Engineer: The binder covers a largely helical surface of the UPF0122 protein GX096_05860 from a Clostridiales bacterium, where nonpolar patches lie among acidic side chains.

Target: MGLPQRLEKSVEISTLCAFYGELLTDKQREALQMHYDEDLSLGEIAEQLGVSRQNVHELITRSAQKLRRYEDALGAAKNTNDLLRCLEQANDILHRVKDDVSSPKTRQDINEAIGLIDQTILRQEGEENEHGI

Starting three-helix minibinder: DIEEEFRDLGAEIRDLRARARRIGSEKLVYYLRMALILLFVIRRGKNNPDRQRRSIRKIRRILRYLARYIRAEERQQQ

The two are predicted to dock like this:
């Protein structure tokens, strides 16, 4: 049993809107956000936009296809995921190496490298703040 | 209040992602990375808290599904 396909699509479109939403018109972006980020039904969106439910369906479908074409051309979401995967793997390796090292100076250097990688991960995720976690 | 929710959700997503990595599901790890990115995008739009709350409720629903799936996979691998 995998994840429901509707949930996968919802995460996909919300993610692409996070990366490319500024390249859409305000109406396109709002419709996608209301539906995929805020879980409004097509009928609820139609009421808020003052258009038919069919027009909302077309707007969402075309806007989602546009986001997918941007990702096909630019790959920002894929590249971010690939980078984060690589950084997490590097941190896993460094943690294992740290466990096998007895030199306090070497362990300190490894901890410093882990810290630099952790900071880069936080920046890429967008959680740069004054206090950290 | 809402900042505490963002902090709590971020911690929850990170915990689930670590568990997804341990069970070896690249697909679940991917979704949890994207959920975390989405959470911080929503946080940056903090001038509209009602919309932020709707988006947070959606993320919580996603996490409930993912958490159940992860727990089931953990049981199978034990």
């Amino acid at each position: 049993m995998g994840l429901p396909q509707r949930l996968e699509k919802s995460v996909e479109i919300s993610t692409l809107c996070a990366f490319y939403g500024e390249l859409l018109t305000d109406k396109q972006r709002e419709a996608l956000q209301m539906h995929y980020d805020e879980d409004l039904s097509l009928g609820e969106i139609a009421e808020q936009l003052g258009v038919s439910r069919q027009n909302v369906h077309e707007l969402i479908t075309r806007s989602a296809q546009k986001l997918r074409r941007y990702e096909d051309a630019l790959g920002a979401a894929k590249n971010t995921n690939d980078l984060l995967r690589c950084l997490e793997q590097a941190n896993d390796i460094l943690h294992r190496v740290k466990d096998d090292v007895s030199s306090p100076k070497t362990r300190q250097d490894i901890n410093e490298a882990i810290g630099l990688i952790d900071q880069t991960i936080l920046r890429q995720e967008g959680e740069e703040n004054e206090h950290g976690i | 209040d809402i900042e505490e929710e963002f902090r709590d959700l971020g911690a929850e997503i990170r915990d689930l992602r670590a568990r997804a990595r341990r069970i070896g599901s690249e697909k679940l790890v991917y979704y949890l990375r994207m959920a975390l990115i989405l959470l911080f995008v929503i946080r940056r739009g903090k001038n509209n808290p009602d919309r932020q709350r709707r988006s947070i409720r959606k993320i919580r629903r996603i996490l409930r599904y993912l958490a159940r799936y992860i727990r089931a996979e953990e049981r199978q691998q034990q």

How do we judge a change?

Analyst: Each mutant is compared with the template, the best design so far. All structures are computed, and every verdict on binding comes from a prediction, not a measurement.

Engineer: Take R33K with F40V, in helix 2. Arg33 bonds to target Asn81 and Glu88 and touches Leu84 and Arg85; Phe40 lies against target residues 125–127.

Analyst: The mutant is predicted to bind far worse. No reliable pose emerges, so neither change can be singled out.

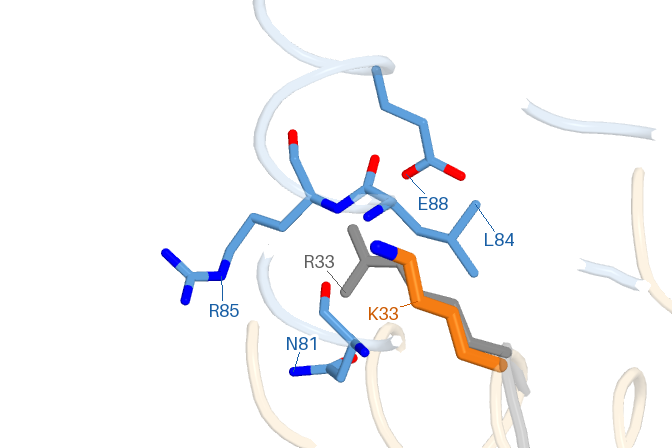
R33K, laid onto the earlier pose, near target Asn81 and Glu88, with the old side chain gray, the new orange and target residues blue. These views use one predicted model apiece and draw its polar contacts as dashes; the text goes by what most predictions agree on, which may be fewer bonds.

Engineer: What about R14M? In helix 1, Arg14 forms salt bridges with target Glu125 and Glu127.

Analyst: The modelled interface deteriorates sharply. Methionine meets target Ile121 and Leu122, the pose shifts, and binder Arg17 loses Glu125. The positive charge probably anchors this acidic stretch.

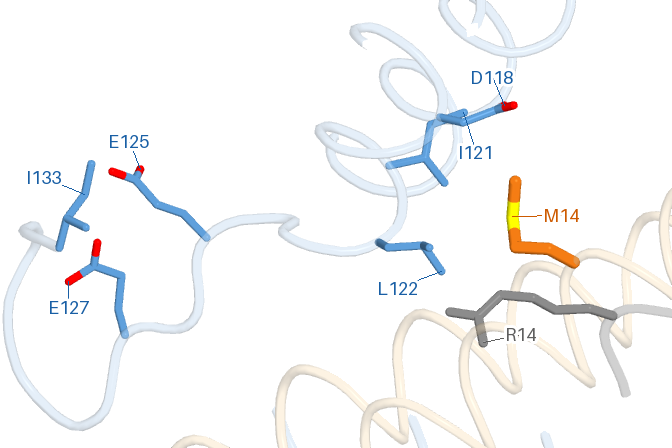
R14M beside target Ile121, Leu122, Glu125 and Glu127.

Engineer: And I37V with R54Q? Ile37 touches target Glu125, while Arg54, in helix 3, pairs with target Glu38.

Analyst: That comes out far behind in the prediction. The binder moves, valine meets target Phe19, Thr80 and Asn81, and glutamine only grazes target Gln33. Binder Arg14 and Arg17 lose salt bridges too, so the damage seems widespread.

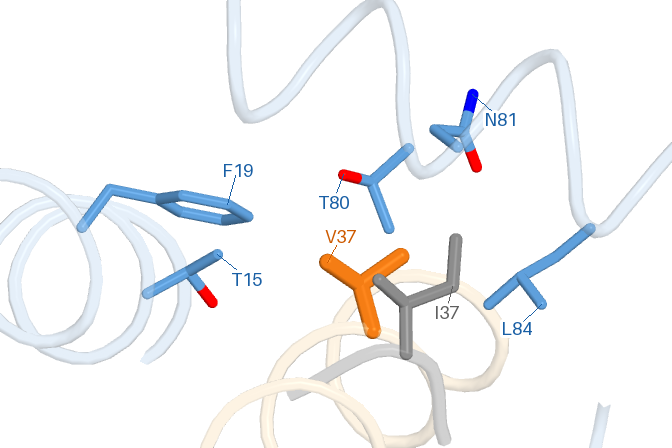
I37V near target Phe19, Thr80 and Asn81, with the old binder laid onto the new pose.

Engineer: Suppose R14F and R33K replace the arginines bridging to target Glu125, Glu127 and Glu88.

Analyst: The result is inferior by the score. In a shifted pose, phenylalanine rests on target residues 121–123 and lysine sits near the like-charged target Arg85. Nonpolar contact apparently cannot make up for the lost charge pairs.

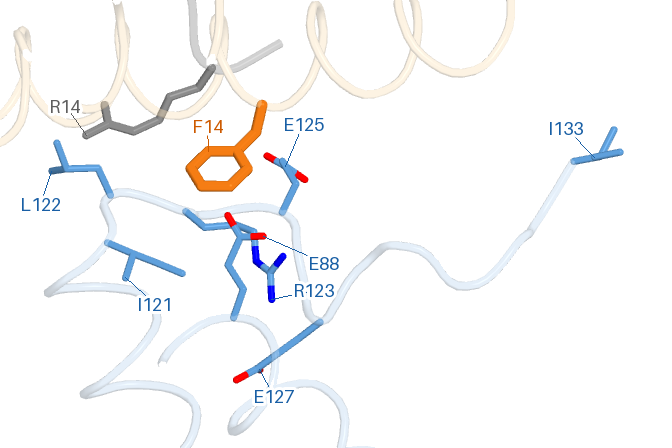
R14F with target Ile121, Leu122, Arg123 and Glu125.

Engineer: How about R14S with K27I? Arg14 holds target Glu125 and Glu127, and Lys27, in helix 2, pairs with target Glu8.

Analyst: Together they are predicted to be very harmful. Serine finds no lasting partner, isoleucine touches target Leu3, and the pose shifts, as with every replacement of Arg14.

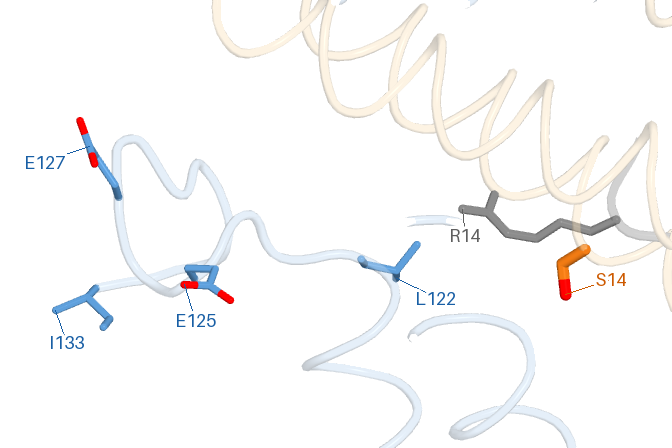
R14S near target Glu125 and Glu127.

Engineer: What of R33K with I62V? Arg33 bonds to target Asn81 and Glu88; Ile62, in helix 3, touches target Val11.

Analyst: Predicted binding is much worse, with no dependable pose. Lysine may be unable to reproduce arginine's spread of hydrogen bonds, though R33K never appears alone.

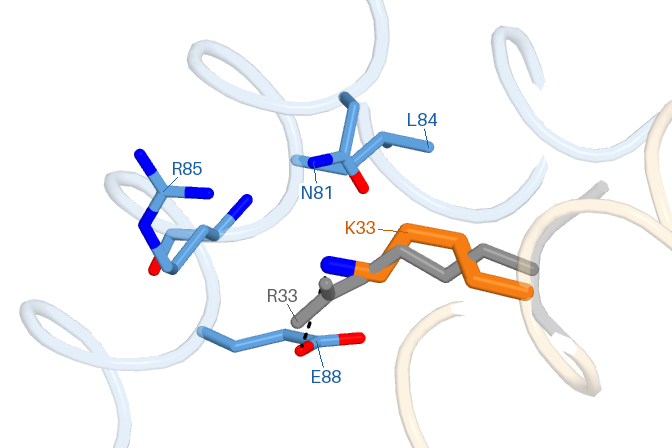
R33K with target Asn81, Leu84, Arg85 and Glu88.

Engineer: K27E reverses the charge of the lysine paired with target Glu8. What happens?

Analyst: It comes out ahead in the prediction and becomes the template. Glutamate now sits near a like charge, Glu8, so the contacts don't explain the gain. That salt bridge appears dispensable.

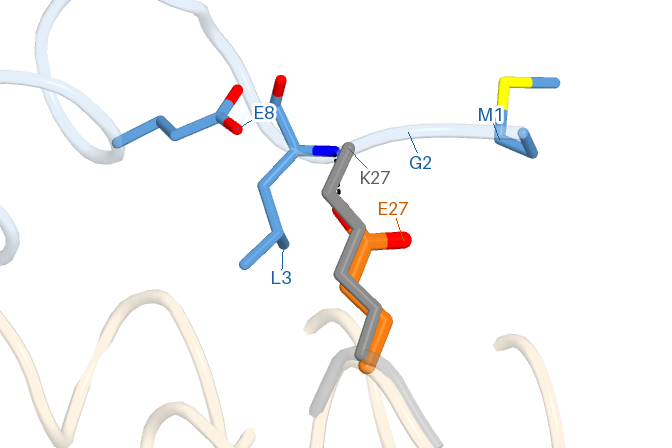
K27E beside target Leu3 and Glu8.

Engineer: Then E27D with L38I? Glu27 is near target Glu8, and Leu38, in helix 2, touches target Ser14.

Analyst: The modelled interface improves, and both changes carry forward. Aspartate just brushes target Met1, while isoleucine covers target Ser14 and Thr15. Less repulsion or a snugger fit could be responsible.

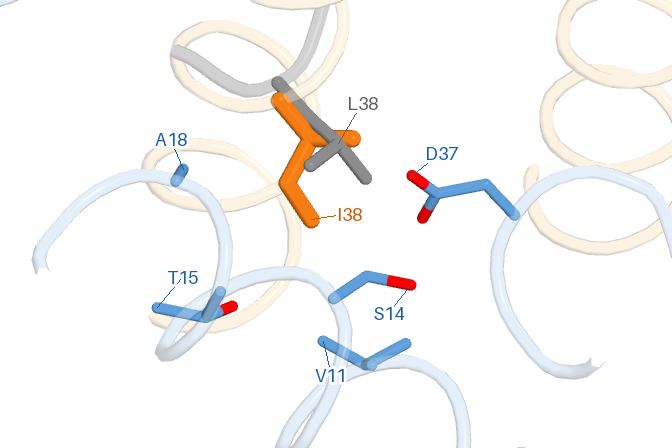
L38I with target Val11, Ser14 and Thr15.

Engineer: Consider Y31F with F40L. Tyr31, in helix 2, touches target Leu3 and Val11; Phe40 covers target residues 125–127.

Analyst: This mutant is far inferior by the score. Phe31 meets target Leu3 and Glu8, and Leu40 keeps only Glu125. The pose shifts and binder Arg14 loses its salt bridges, suggesting a loosened hold on that stretch.

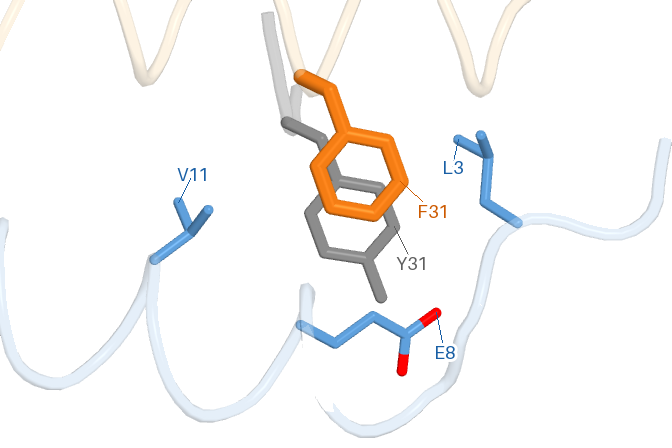
Y31F beside target Leu3, Glu8 and Val11.

Engineer: What does L36H do, where helix 2's leucine rests against target Glu125?

Analyst: It is predicted to bind worse. Histidine hydrogen-bonds to Glu125, but binder Arg14 loses its bridge there. The new bond may displace a more useful one.

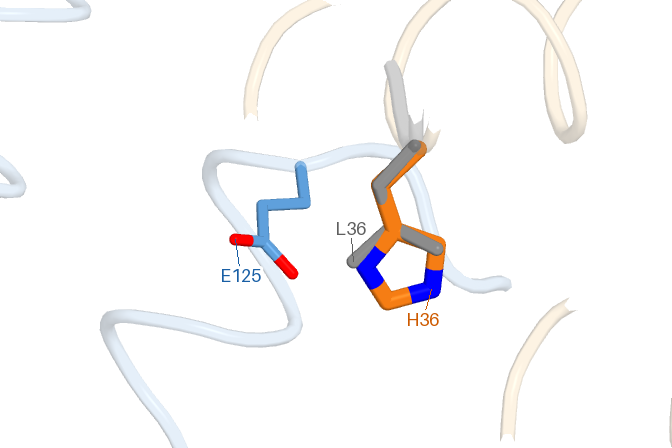
L36H beside target Glu125.

Engineer: And I38F with S55Q? Ile38 covers target Ser14 and Thr15; Ser55, in helix 3, hydrogen-bonds to the backbone of target Asp37.

Analyst: The prediction puts it far behind. Phenylalanine retains only Ser14, and glutamine gives up the backbone bond, skimming target Gln33. Either larger side chain might crowd the interface.

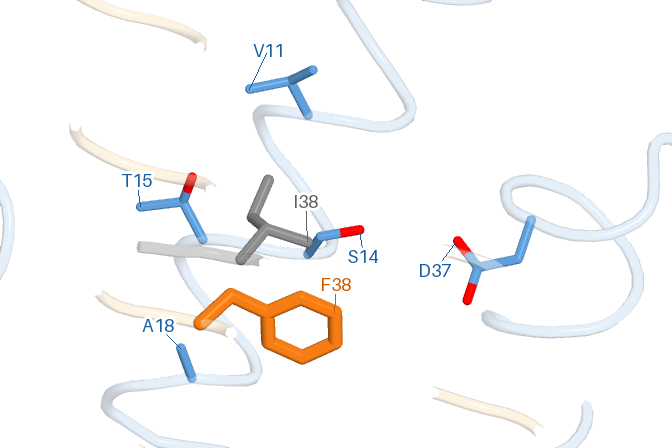
I38F with target Ser14, Thr15 and Asp37.

Engineer: Take Y31D with S55A, altering the ring on target Leu3 and Val11 and the serine bonded to target Asp37.

Analyst: The pair is predicted to be harmless, and the template stays. Both new residues make only faint contact, so neither the ring nor that bond looks essential.

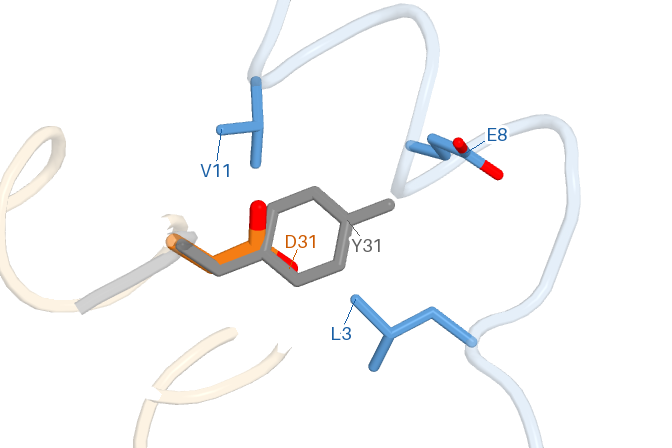
Y31D near target Leu3, Glu8 and Val11.

Engineer: What about I38F with I42V? Ile38 touches target Ser14 and Thr15; nearby Ile42 has no steady partner on the target.

Analyst: The modelled interface deteriorates badly. Phenylalanine meets target Ser14 and Asp37, losing Thr15, and valine stays out of contact. Both Phe38 mutants suggest that a ring fits poorly here, though neither isolates it.

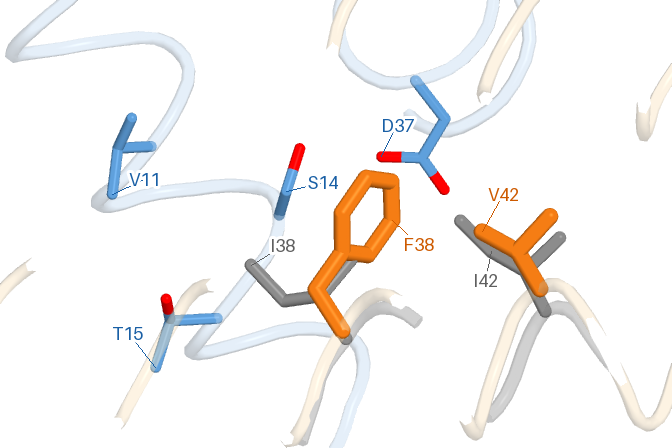
I38F and I42V with target Ser14, Thr15 and Asp37.

Engineer: How about R51T with S55Q? Arg51, in helix 3, bridges to target Glu30 and Glu38; Ser55 bonds to target Asp37.

Analyst: They are predicted to be highly harmful. Threonine has no stable contact, and glutamine hardly reaches target Gln33 and Asp37. Lost charge pairing is a plausible cause, but so is glutamine's bulk.

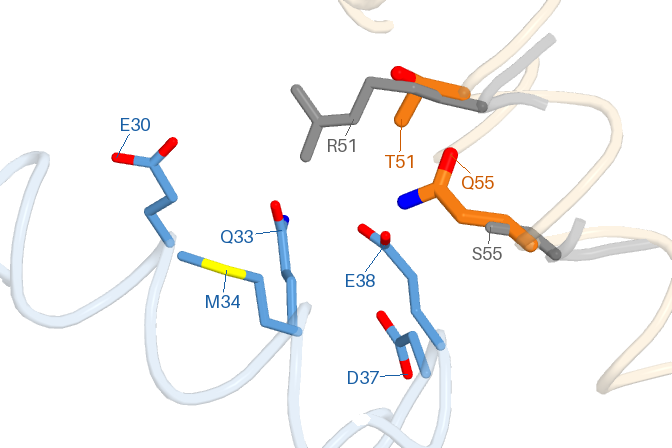
R51T and S55Q near target Glu30, Gln33, Asp37 and Glu38.

Engineer: And E3R with V41A? Glu3, in helix 1, makes no steady target contact; Val41, in helix 2, touches target Ala18.

Analyst: This one is superior by the score and becomes the template. Alanine keeps Ala18, binder Ile38 gains target Val11, and Arg3 has no partner. The smaller residue may let the helix settle, or added positive charge may suit this acidic target.

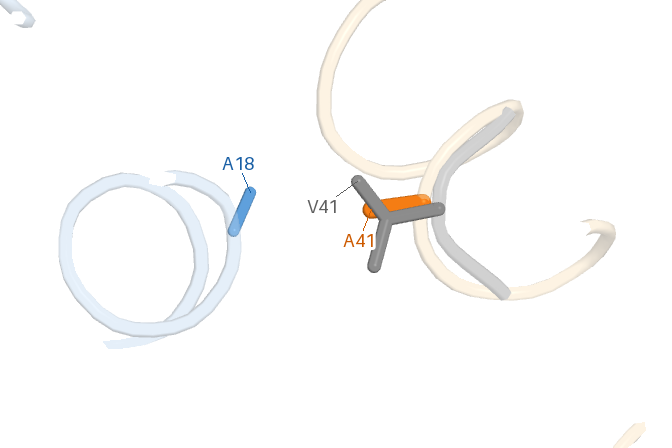
V41A beside target Ala18.

Engineer: What of I37V with F40L? Ile37 now spans target Phe19 and Glu125, and Phe40 lies along target residues 125–127.

Analyst: Predicted binding is worse. Leucine preserves the ring's contacts, but valine keeps only Phe19, perhaps being too short to reach Glu125.

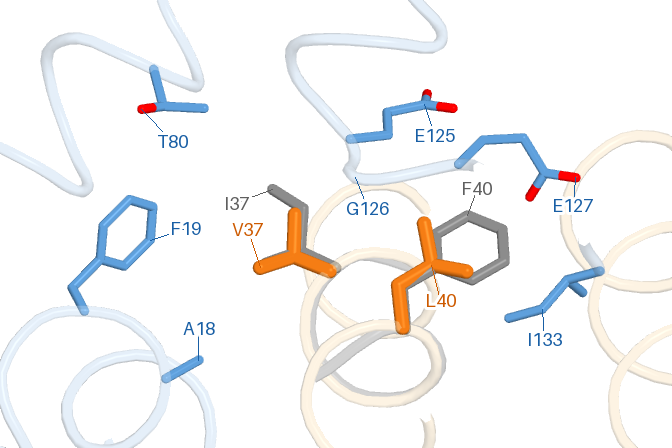
F40L and I37V with target Phe19, Glu125, Gly126 and Glu127.

Engineer: And I37V alone, trimming the side chain between target Phe19 and Glu125?

Analyst: It falls far behind in the prediction. The pose shifts, valine meets target Phe19, Thr80, Asn81 and Leu84, and binder Arg14 and Arg17 lose salt bridges. Isoleucine's extra carbon probably helps hold Glu125 against the binder. Why adding F40L softens the loss is unclear.

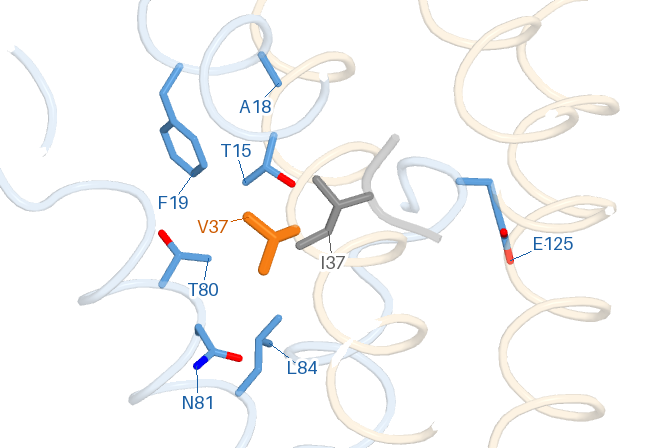
I37V among target Phe19, Thr80, Asn81, Leu84 and Glu125.

Engineer: Consider D27E with Y69K. Asp27 has no regular partner; Tyr69, in helix 3, touches target Met1 and hydrogen-bonds to the Gly2 backbone.

Analyst: The prediction is about level, so the template stays. Glutamate touches Met1 near target Glu8, and lysine keeps Gly2 without the bond. This edge seems tolerant.

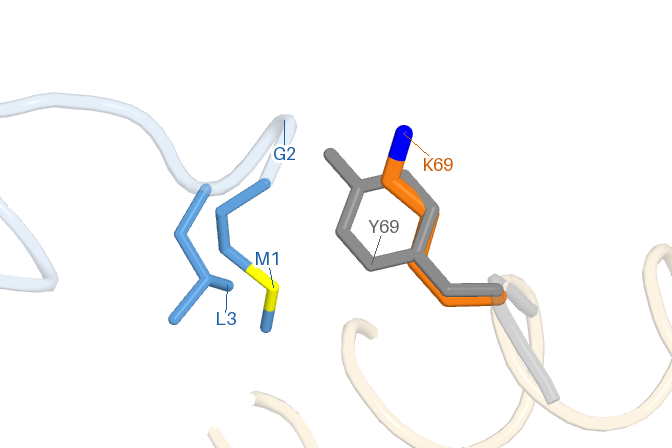
Y69K near target Met1, Gly2 and Leu3.

Engineer: What about A11R with R54K? Ala11, in helix 1, lacks steady target contact, and Arg54 pairs with target Glu38.

Analyst: The modelled interface holds about even, and neither change is kept. Arg11 finds no partner, and lysine touches Glu38 without the salt bridge, which therefore looks expendable.

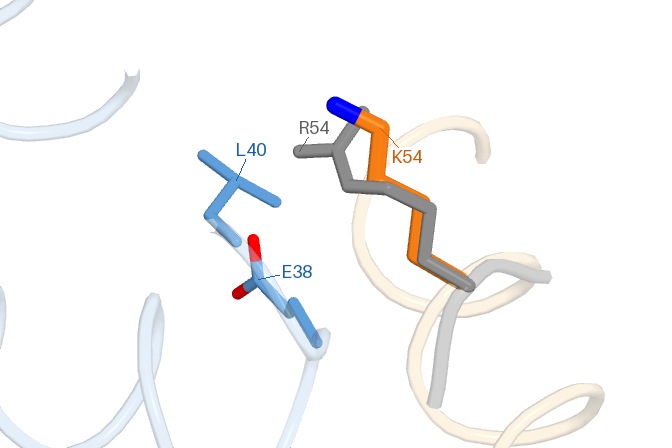
R54K beside target Glu38 and Leu40.

Engineer: Which design is best overall?

Analyst: The one carrying E3R, K27D, L38I and V41A. It is predicted to bind far better than the start, with a confidently modelled interface.

Final sequence: DIREEFRDLGAEIRDLRARARRIGSEDLVYYLRMALIILFAIRRGKNNPDRQRRSIRKIRRILRYLARYIRAEERQQQ

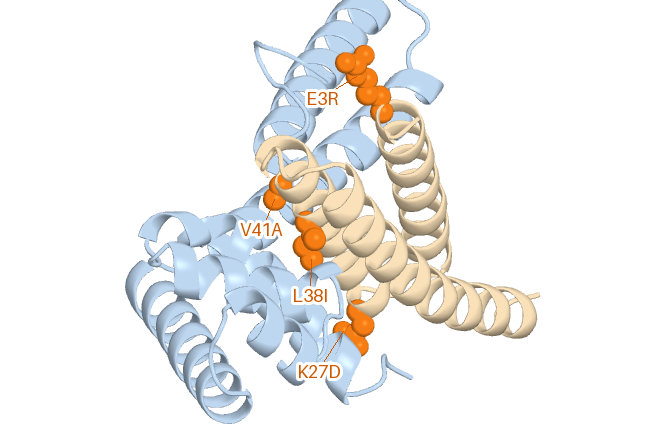
The final complex, with the target pale blue, the binder pale orange and side chains that differ from the start as orange spheres.

Engineer: So what does this target want from a binder?

Analyst: The predictions favor arginines facing its acidic patches, most clearly binder Arg14 at target Glu125 and Glu127. Arg33 at target Glu88 and Arg51 at target Glu30 and Glu38 also look valuable, though they change only in pairs. Arg17, Arg21, Lys58 and Arg61 add modelled salt bridges but go untested.

Along binder helix 2, they favor well-fitted nonpolar side chains: Leu36 and Ile37 against target Glu125 and, less certainly, Ile38 over target Ser14 and Thr15, Phe40 along target residues 125–127, and Ala41 at target Ala18. Binder position 27 does better acidic than as lysine, while 31, 54 and 69 appear more forgiving.

They argue against an uncharged residue at binder position 14, histidine at 36 and valine at 37, and, on paired evidence, against lysine at 33, phenylalanine at 38 and glutamine at 55.